Target, a cupin domain-containing protein from Phenylobacterium: MAHLAVKNVSTLNLASLAQELSGAWGRSVLGDVGGVKLKLFRTDGQGLDPEVHEDWAEALLMVEGDLTLVLDGEDVRLSAGDLQLIPAGCVHAIRPGAKAAFLLFDPEP

Starting nanobody, numbered sequentially along the chain: QVQLVESGGGLVQAGGTLKLSCAASGSLSSFGTLAWYRQAPGKQRELVASIIGRGILYYADSVKGRFTISKDNAENTLYLRMNSLKPEDTAVYYCKAQPRGSFSPDGYWGQGTQVTVSS

Predicted structure:
């Protein structure tokens, strides 16, 4: 089991950090709270093909912009400030074309 | 590193059948997602079919009912059986193996195999 090192105790601005992420699909692990990893993502048009996690749920907090999340085949439009639970076993995807940033609450073991 | 090699492409008449294979140099069971993509001339690469999670199958709407994705863990091979082929299925078909993880589109790609469907 990999251990996350070093806590950052400084105040983080998620929008500012997201702007510094590189590539079409930027990602940064910000920390771990009680086994839940806090992961910041930014997309500049790239989507996410379907995936599923049978054993855990996730939560997605929109930080900036808009995107369309597909949950079990149903489109959900999300905007900054929206929080979306993705239940365990729920097939999910992100449609391409969004310019957006979000925080994922990821208890992945 | 995992190497992926596609085979089974070729020229076929509309209404025909092809079976594509993707041989992996490592264990398929270690990946979270196994998928077939295709790219037609002048178009973006698109997902065709995938095996996700513990065996949930996903198909693009354009191929539902005609294509079947499957794998053989003992042979480390991913398959795509394509029935009722149409000229619009003409593309280079790519195999992808994606490590386990959340919201990560990374993975290993094959070099592709050409499928050409004549009318």

All structures and binding effects described here were predicted by computation, and none was measured.

## Variant 1: F103→Y

The first edit, F103→Y, added a hydroxyl to a ring in the binder's CDR3. F103 sat in a target pocket formed by W25, F41, L48, E58, L60, I86, H92, I94, F102 and L104, and made backbone hydrogen bonds to target W25 and E51.

The variant's predicted grip on the target was far looser than before, so the starting design remained the reference. Y103 hydrogen-bonded to target E58, and binder Q98 gained a bond to target E51, but the contacts with W25 and I86 disappeared. Burying a hydroxyl in this tight, largely nonpolar pocket probably cost more than the new bonds repaid.

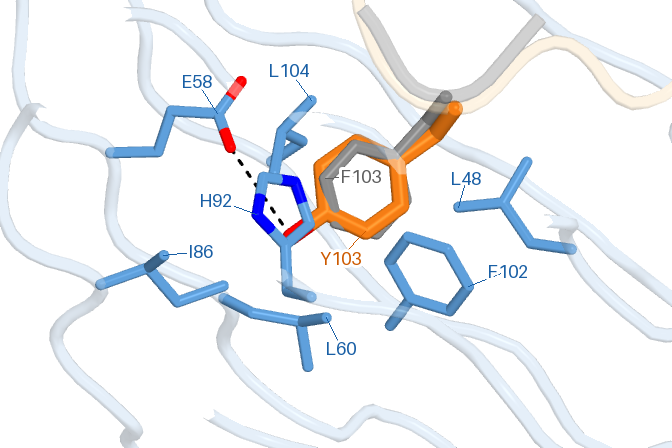
F103→Y with the old side chain in gray, the new one in orange, and target residues including L48, E58, I86 and H92 in blue. Each close-up shows one of several predicted models, with close polar atoms joined by dashes; the discussion ignores those that don't recur across predictions.

## Variant 2: S102→D

S102→D put a negative charge next door in CDR3, where the serine had hydrogen-bonded to target H53 and E58.

In the model, this variant engaged the target less strongly than the reference did, and it was dropped. D102 formed a salt bridge with target R27 but lost both serine bonds. Binder P105 picked up target Q46, while binder F103 lost its backbone bond to E51 and its contact with I86. The nearby target carboxylates likely repelled the aspartate, unsettling the loop.

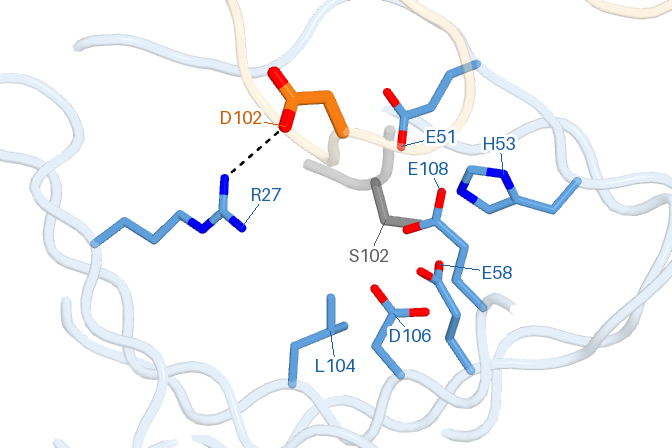
S102→D with target R27, E51, H53, E58 and D106.

## Variant 3: F103→W

F103→W placed a larger aromatic group in the pocket that the binder's phenylalanine had filled, between target residues such as F41, L60 and L104.

The predicted binding worsened, and the edit was not kept. W103 retained most of the pocket contacts and hydrogen-bonded to target E58. However, it lost both the packing and the backbone bond with target W25, and binder S102 lost its own bond to E58. The indole seemed to fit only by disturbing the neighboring interactions.

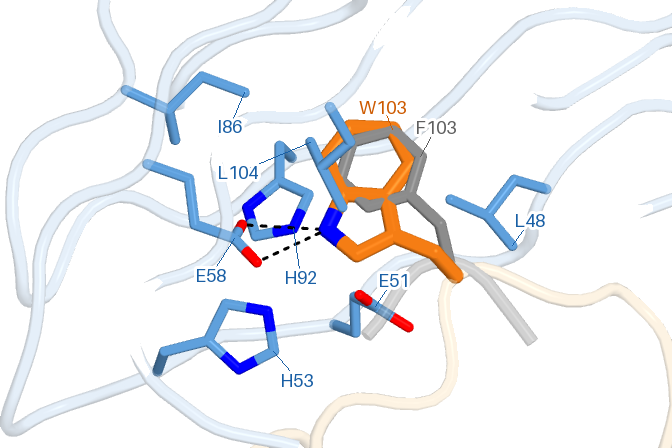
F103→W with target L48, E58, I86, H92 and L104.

## Variant 4: Y58→R

Y58→R replaced a CDR2 tyrosine that had rested against target P50 with a long, positively charged side chain.

For this edit, computed binding was much lower, and the reference stood. R58 left P50, forming a salt bridge with target D72 and touching V91. Binder T33, K96 and S102 gained polar contacts too, but binder L47 came off target D49, and binder F103 lost its backbone bond to W25. An aromatic face stacks well on proline, and the extra polar contacts apparently could not replace that fit.

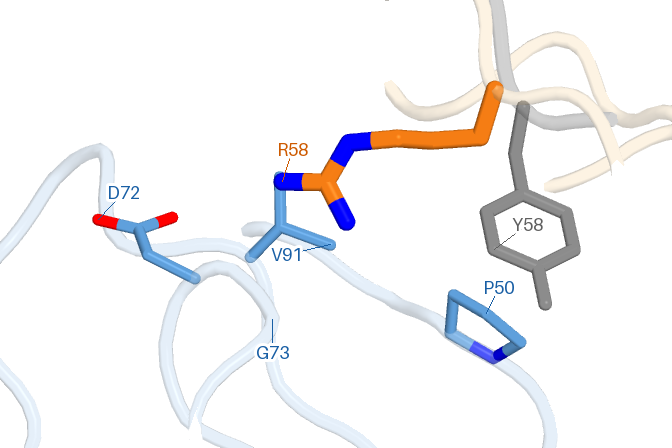
Y58→R with target P50, D72 and V91.

## Variant 5: F103→M

F103→M exchanged the binder's pocket-filling ring, which had reached target L60, I86, H92 and I94 among others, for a flexible nonpolar chain.

Carrying this edit, the nanobody was predicted to be a weaker binder than the reference, so F103 stayed. M103 preserved the backbone bonds to target W25 and E51, and binder S102 gained a bond to target D106. The methionine packed only against F41, L48 and L104, which suggested that it left much of the cavity unfilled.

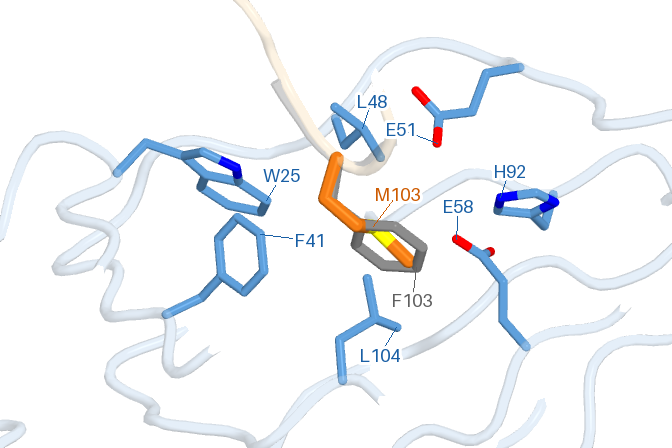
F103→M with target W25, F41, L48, E51 and L104.

## Variant 6: F103→L

F103→L tried a branched aliphatic side chain in the same CDR3 position, where the ring had contacted the target pocket from W25 and F41 through to L60 and I86.

Predicted binding after this edit was sharply reduced, and it was discarded. L103 kept both backbone bonds, and binder S102 again reached target D106, but the leucine packed only on target F41, L48, F102 and L104. Taken together, the edits here suggested that the pocket preferred a flat, wholly nonpolar ring of phenylalanine's size. The contacts did not explain why leucine fared worse than methionine.

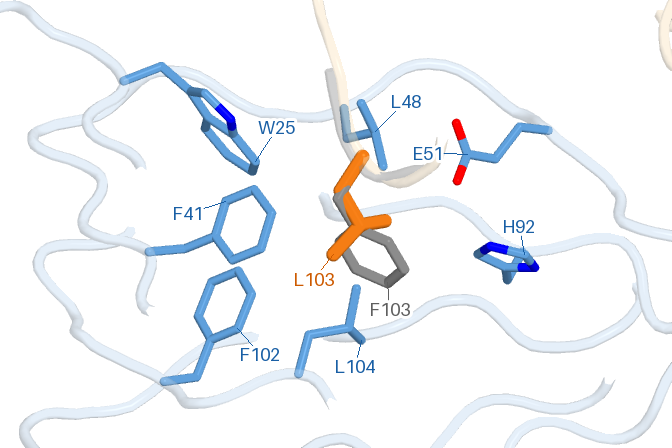
F103→L with target F41, L48, F102 and L104.

## Variant 7: I52→V

I52→V removed one carbon from a CDR2 side chain that had lain against target P50, E51, V52 and V91.

The modelled grip was much looser than before, and the reference kept its isoleucine. The valine still touched target P50, E51 and V52 but no longer reached V91. New contacts from binder S102 to target D106 and binder P105 to target Q46 did not compensate. That one carbon probably completed a snug hydrophobic patch.

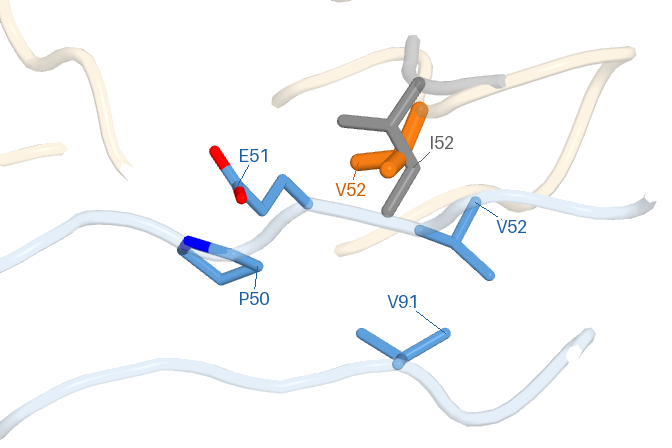
I52→V with target P50, E51, V52 and V91.

## Variant 8: I56→T

I56→T made another CDR2 residue smaller and more polar. The isoleucine had packed against target V52 and V91.

The variant was predicted to engage the target more strongly than the reference did. It became the new reference, and T56 was carried into every later variant. The threonine only grazed target V52, E54 and V91, so added contact did not account for the gain. Possibly a small polar group suited this edge of the interface, near an acidic residue, better than a bulky hydrophobic one.

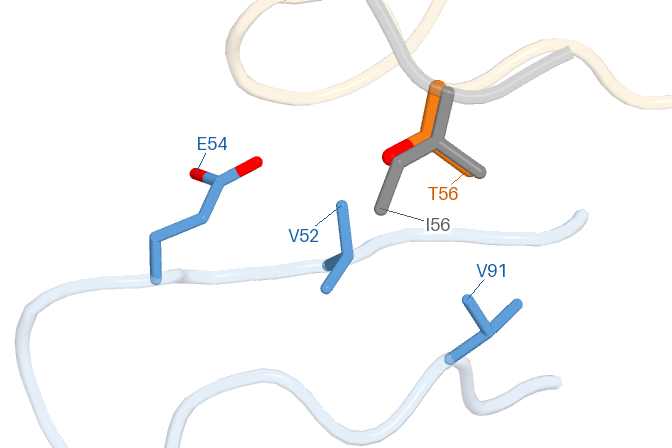
I56→T with target V52, E54 and V91.

## Variant 9: R54→G

R54→G removed a CDR2 side chain altogether. The arginine had formed a salt bridge with target D55, and had both packed against target E54 and made a backbone hydrogen bond with it.

Binding worsened in the prediction, so the edit was left behind. G54 made only marginal contact with E54, and binder P105 lost a contact it had with target L48 in the reference. Losing a positive charge beside two acidic residues was the likely cause, perhaps along with glycine's extra flexibility.

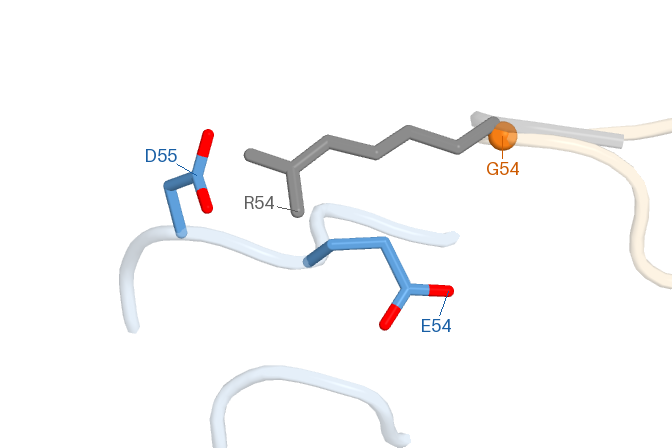
R54→G with target E54 and D55.

## Variant 10: R54→K

R54→K put a different basic residue at the binder position that had contacted target E54 and paired with D55.

For this edit, expected binding was about steady, and the reference kept R54. K54 reproduced the packing, backbone bond and salt bridge, while binder D106 gained a salt bridge with target R27. Set beside glycine, this suggested that a long, positive side chain mattered more than arginine's particular shape.

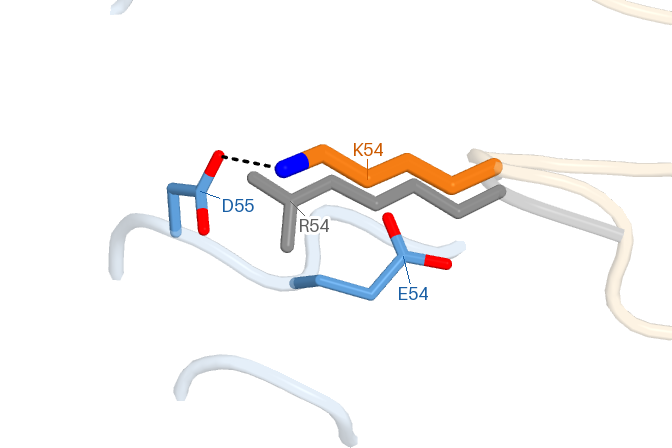
R54→K with target E54 and D55.

## Variant 11: S102→H

S102→H introduced an imidazole ring where the binder's small CDR3 hydroxyl had bonded to target H53 and E58.

With histidine here, the nanobody was computed to be a far weaker binder than the reference, and S102 was retained. H102 packed on target H53, D106 and E108 and hydrogen-bonded to the last two, but the original bonds were gone. Binder F103 lost its W25 backbone bond and I86 contact, and binder P105 lost target L48. As with aspartate, replacing the serine seemed to compromise how the neighboring phenylalanine was seated.

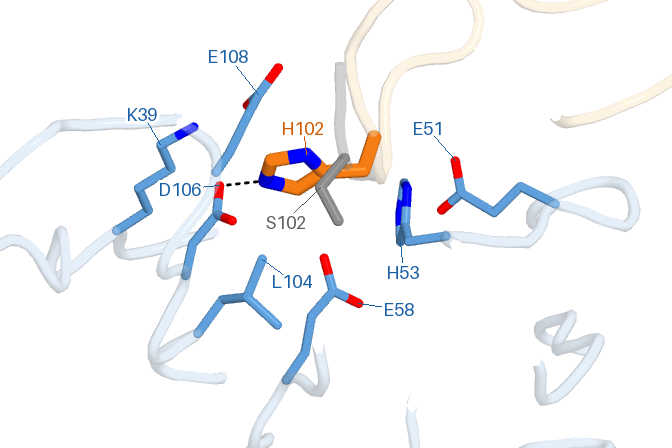
S102→H with target H53, E58, D106 and E108.

## Variant 12: Y58→D

Y58→D swapped the binder's CDR2 ring lying on target P50 for a short acidic side chain.

Binding after this edit was predicted to be greatly reduced, and the reference was unchanged. D58 still touched P50, but presumably offered it much less nonpolar surface, and brought a negative charge toward an acidic stretch of the target. Since both charges had fared badly here, loss of the ring was the simplest shared explanation.

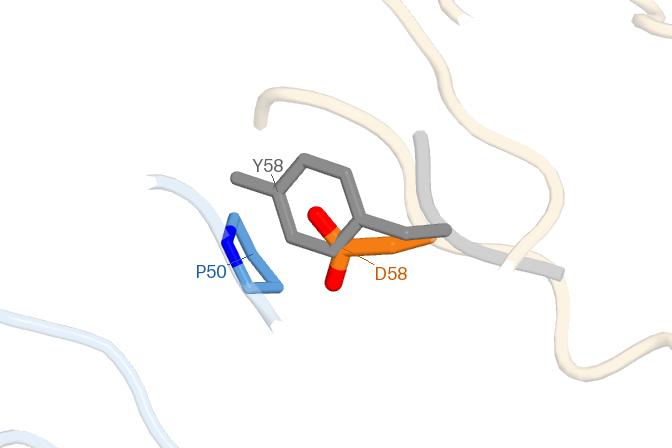
Y58→D with target P50.

## Variant 13: G101→S

G101→S added a small side chain to a CDR3 position that had only brushed target E51, H53 and E108.

The predicted grip was no tighter or looser than before, and the edit was not adopted. S101 made the same faint contacts. Elsewhere, binder D106 gained a salt bridge with target R27 and binder P105 lost target L48. There was apparently room for a serine, but no firm partner for it.

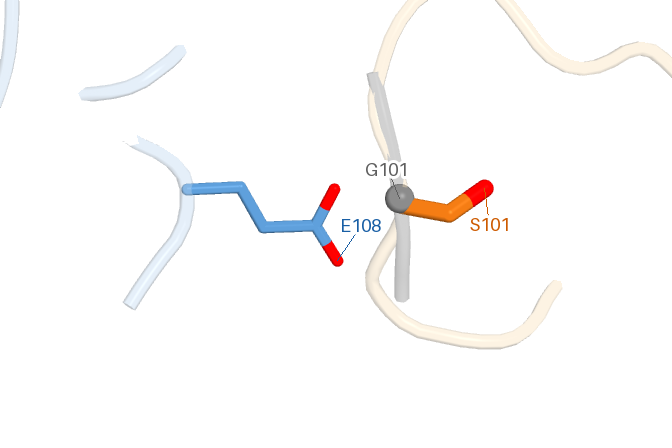
G101→S with target E108.

## Variant 14: P105→I

P105→I replaced a CDR3 proline that had packed against target W25 and L48 in the reference.

This variant engaged the target more strongly in the model than the reference did, and it became the new reference, carrying both T56 and I105. The isoleucine kept W25 and contacted Q46 in place of L48. Its branched side chain may have covered the rim of the pocket better, though release from proline's backbone constraint could also have contributed.

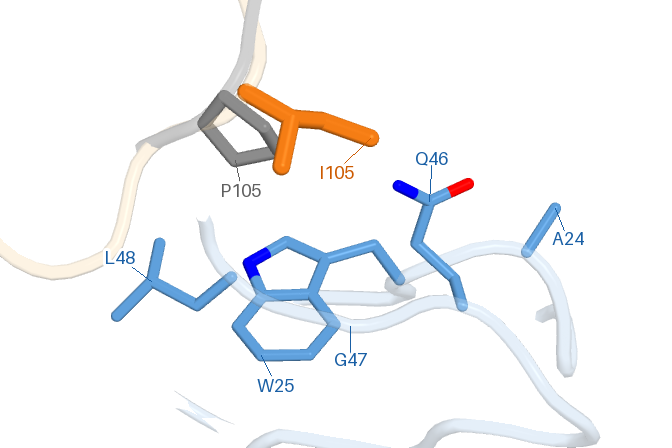
P105→I with target W25, Q46 and L48.

## Variant 15: L34→V

L34→V shortened a CDR1 residue that had no persistent contact with the target.

The predicted binding held steady, and the reference kept L34. The valine made no lasting contact either. This side chain usually points into the nanobody core, which appeared to tolerate the change without consequence for the interface.

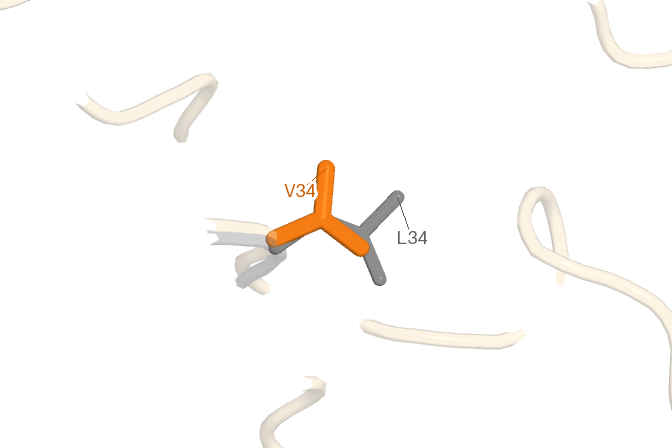
L34→V, with no target residue near enough to be drawn.

## Variant 16: S30→D

S30→D added a negative charge to CDR1, at a serine that had made no regular contact with the target.

For this edit, modelled binding was essentially level, and it was not carried forward. D30 also stayed clear of the target, probably too far from its acidic residues for the charge to matter.

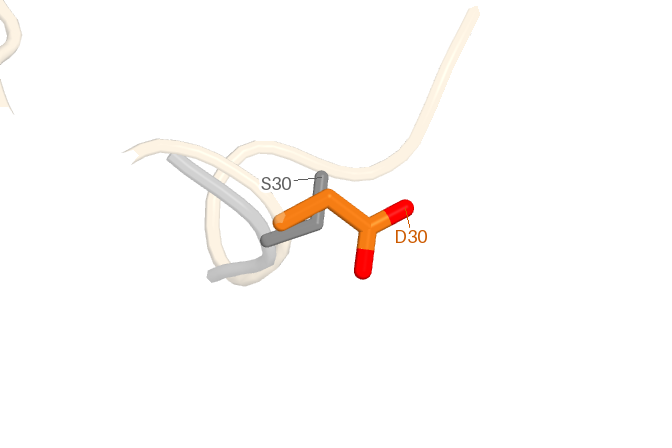
S30→D, with no target residue close enough to show.

## Variant 17: T33→I

T33→I made a CDR1 residue larger and more hydrophobic. In the reference, the threonine had no consistent contact with the target.

Carrying it, the nanobody was predicted to bind about as well as the reference, so T33 stayed. I33 just reached target P50 and E51, likely burying too little surface to help.

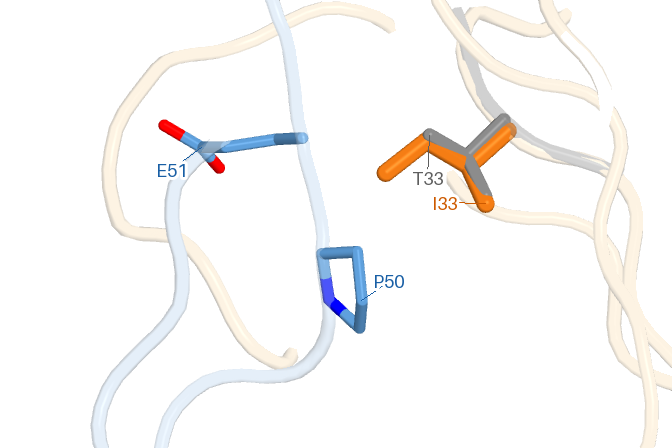
T33→I with target P50 and E51.

## The final design and what the predictions favored

The best design overall was variant 14, combining I56→T and P105→I. It was predicted to bind far better than the starting nanobody, with a confidently modelled interface.

Final sequence: QVQLVESGGGLVQAGGTLKLSCAASGSLSSFGTLAWYRQAPGKQRELVASIIGRGTLYYADSVKGRFTISKDNAENTLYLRMNSLKPEDTAVYYCKAQPRGSFSIDGYWGQGTQVTVSS

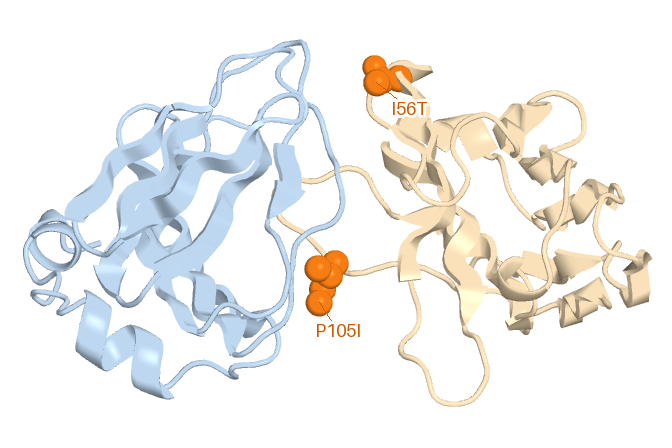
The whole final complex, with the target in pale blue, the binder in pale orange and the side chains changed from the start as orange spheres.

The predictions favored a binder anchored by phenylalanine at 103 in the target's mostly hydrophobic pocket, with a small serine at 102 bonding to target H53 and E58. At the rim, they preferred isoleucine to proline at 105, against target W25 and Q46.

Along the target's D49–D55 loop, they favored isoleucine at binder 52, long enough to reach target V91, tyrosine at 58 over target P50, and arginine or lysine at 54 facing target E54 and D55. Threonine did better than isoleucine at 56. Binder framework residues Y37 and L47 also held this loop at D49 and P50, but were never varied.

The changes to avoid, by these predictions, were resizing the ring at 103 or making it polar, adding bulk or negative charge at 102, shortening 52, removing the basic side chain at 54, and trading the ring at 58 for a charge. New salt bridges and hydrogen bonds did not rescue variants that gave up those features, and the edits tried at 30, 33, 34 and 101 made little predicted difference.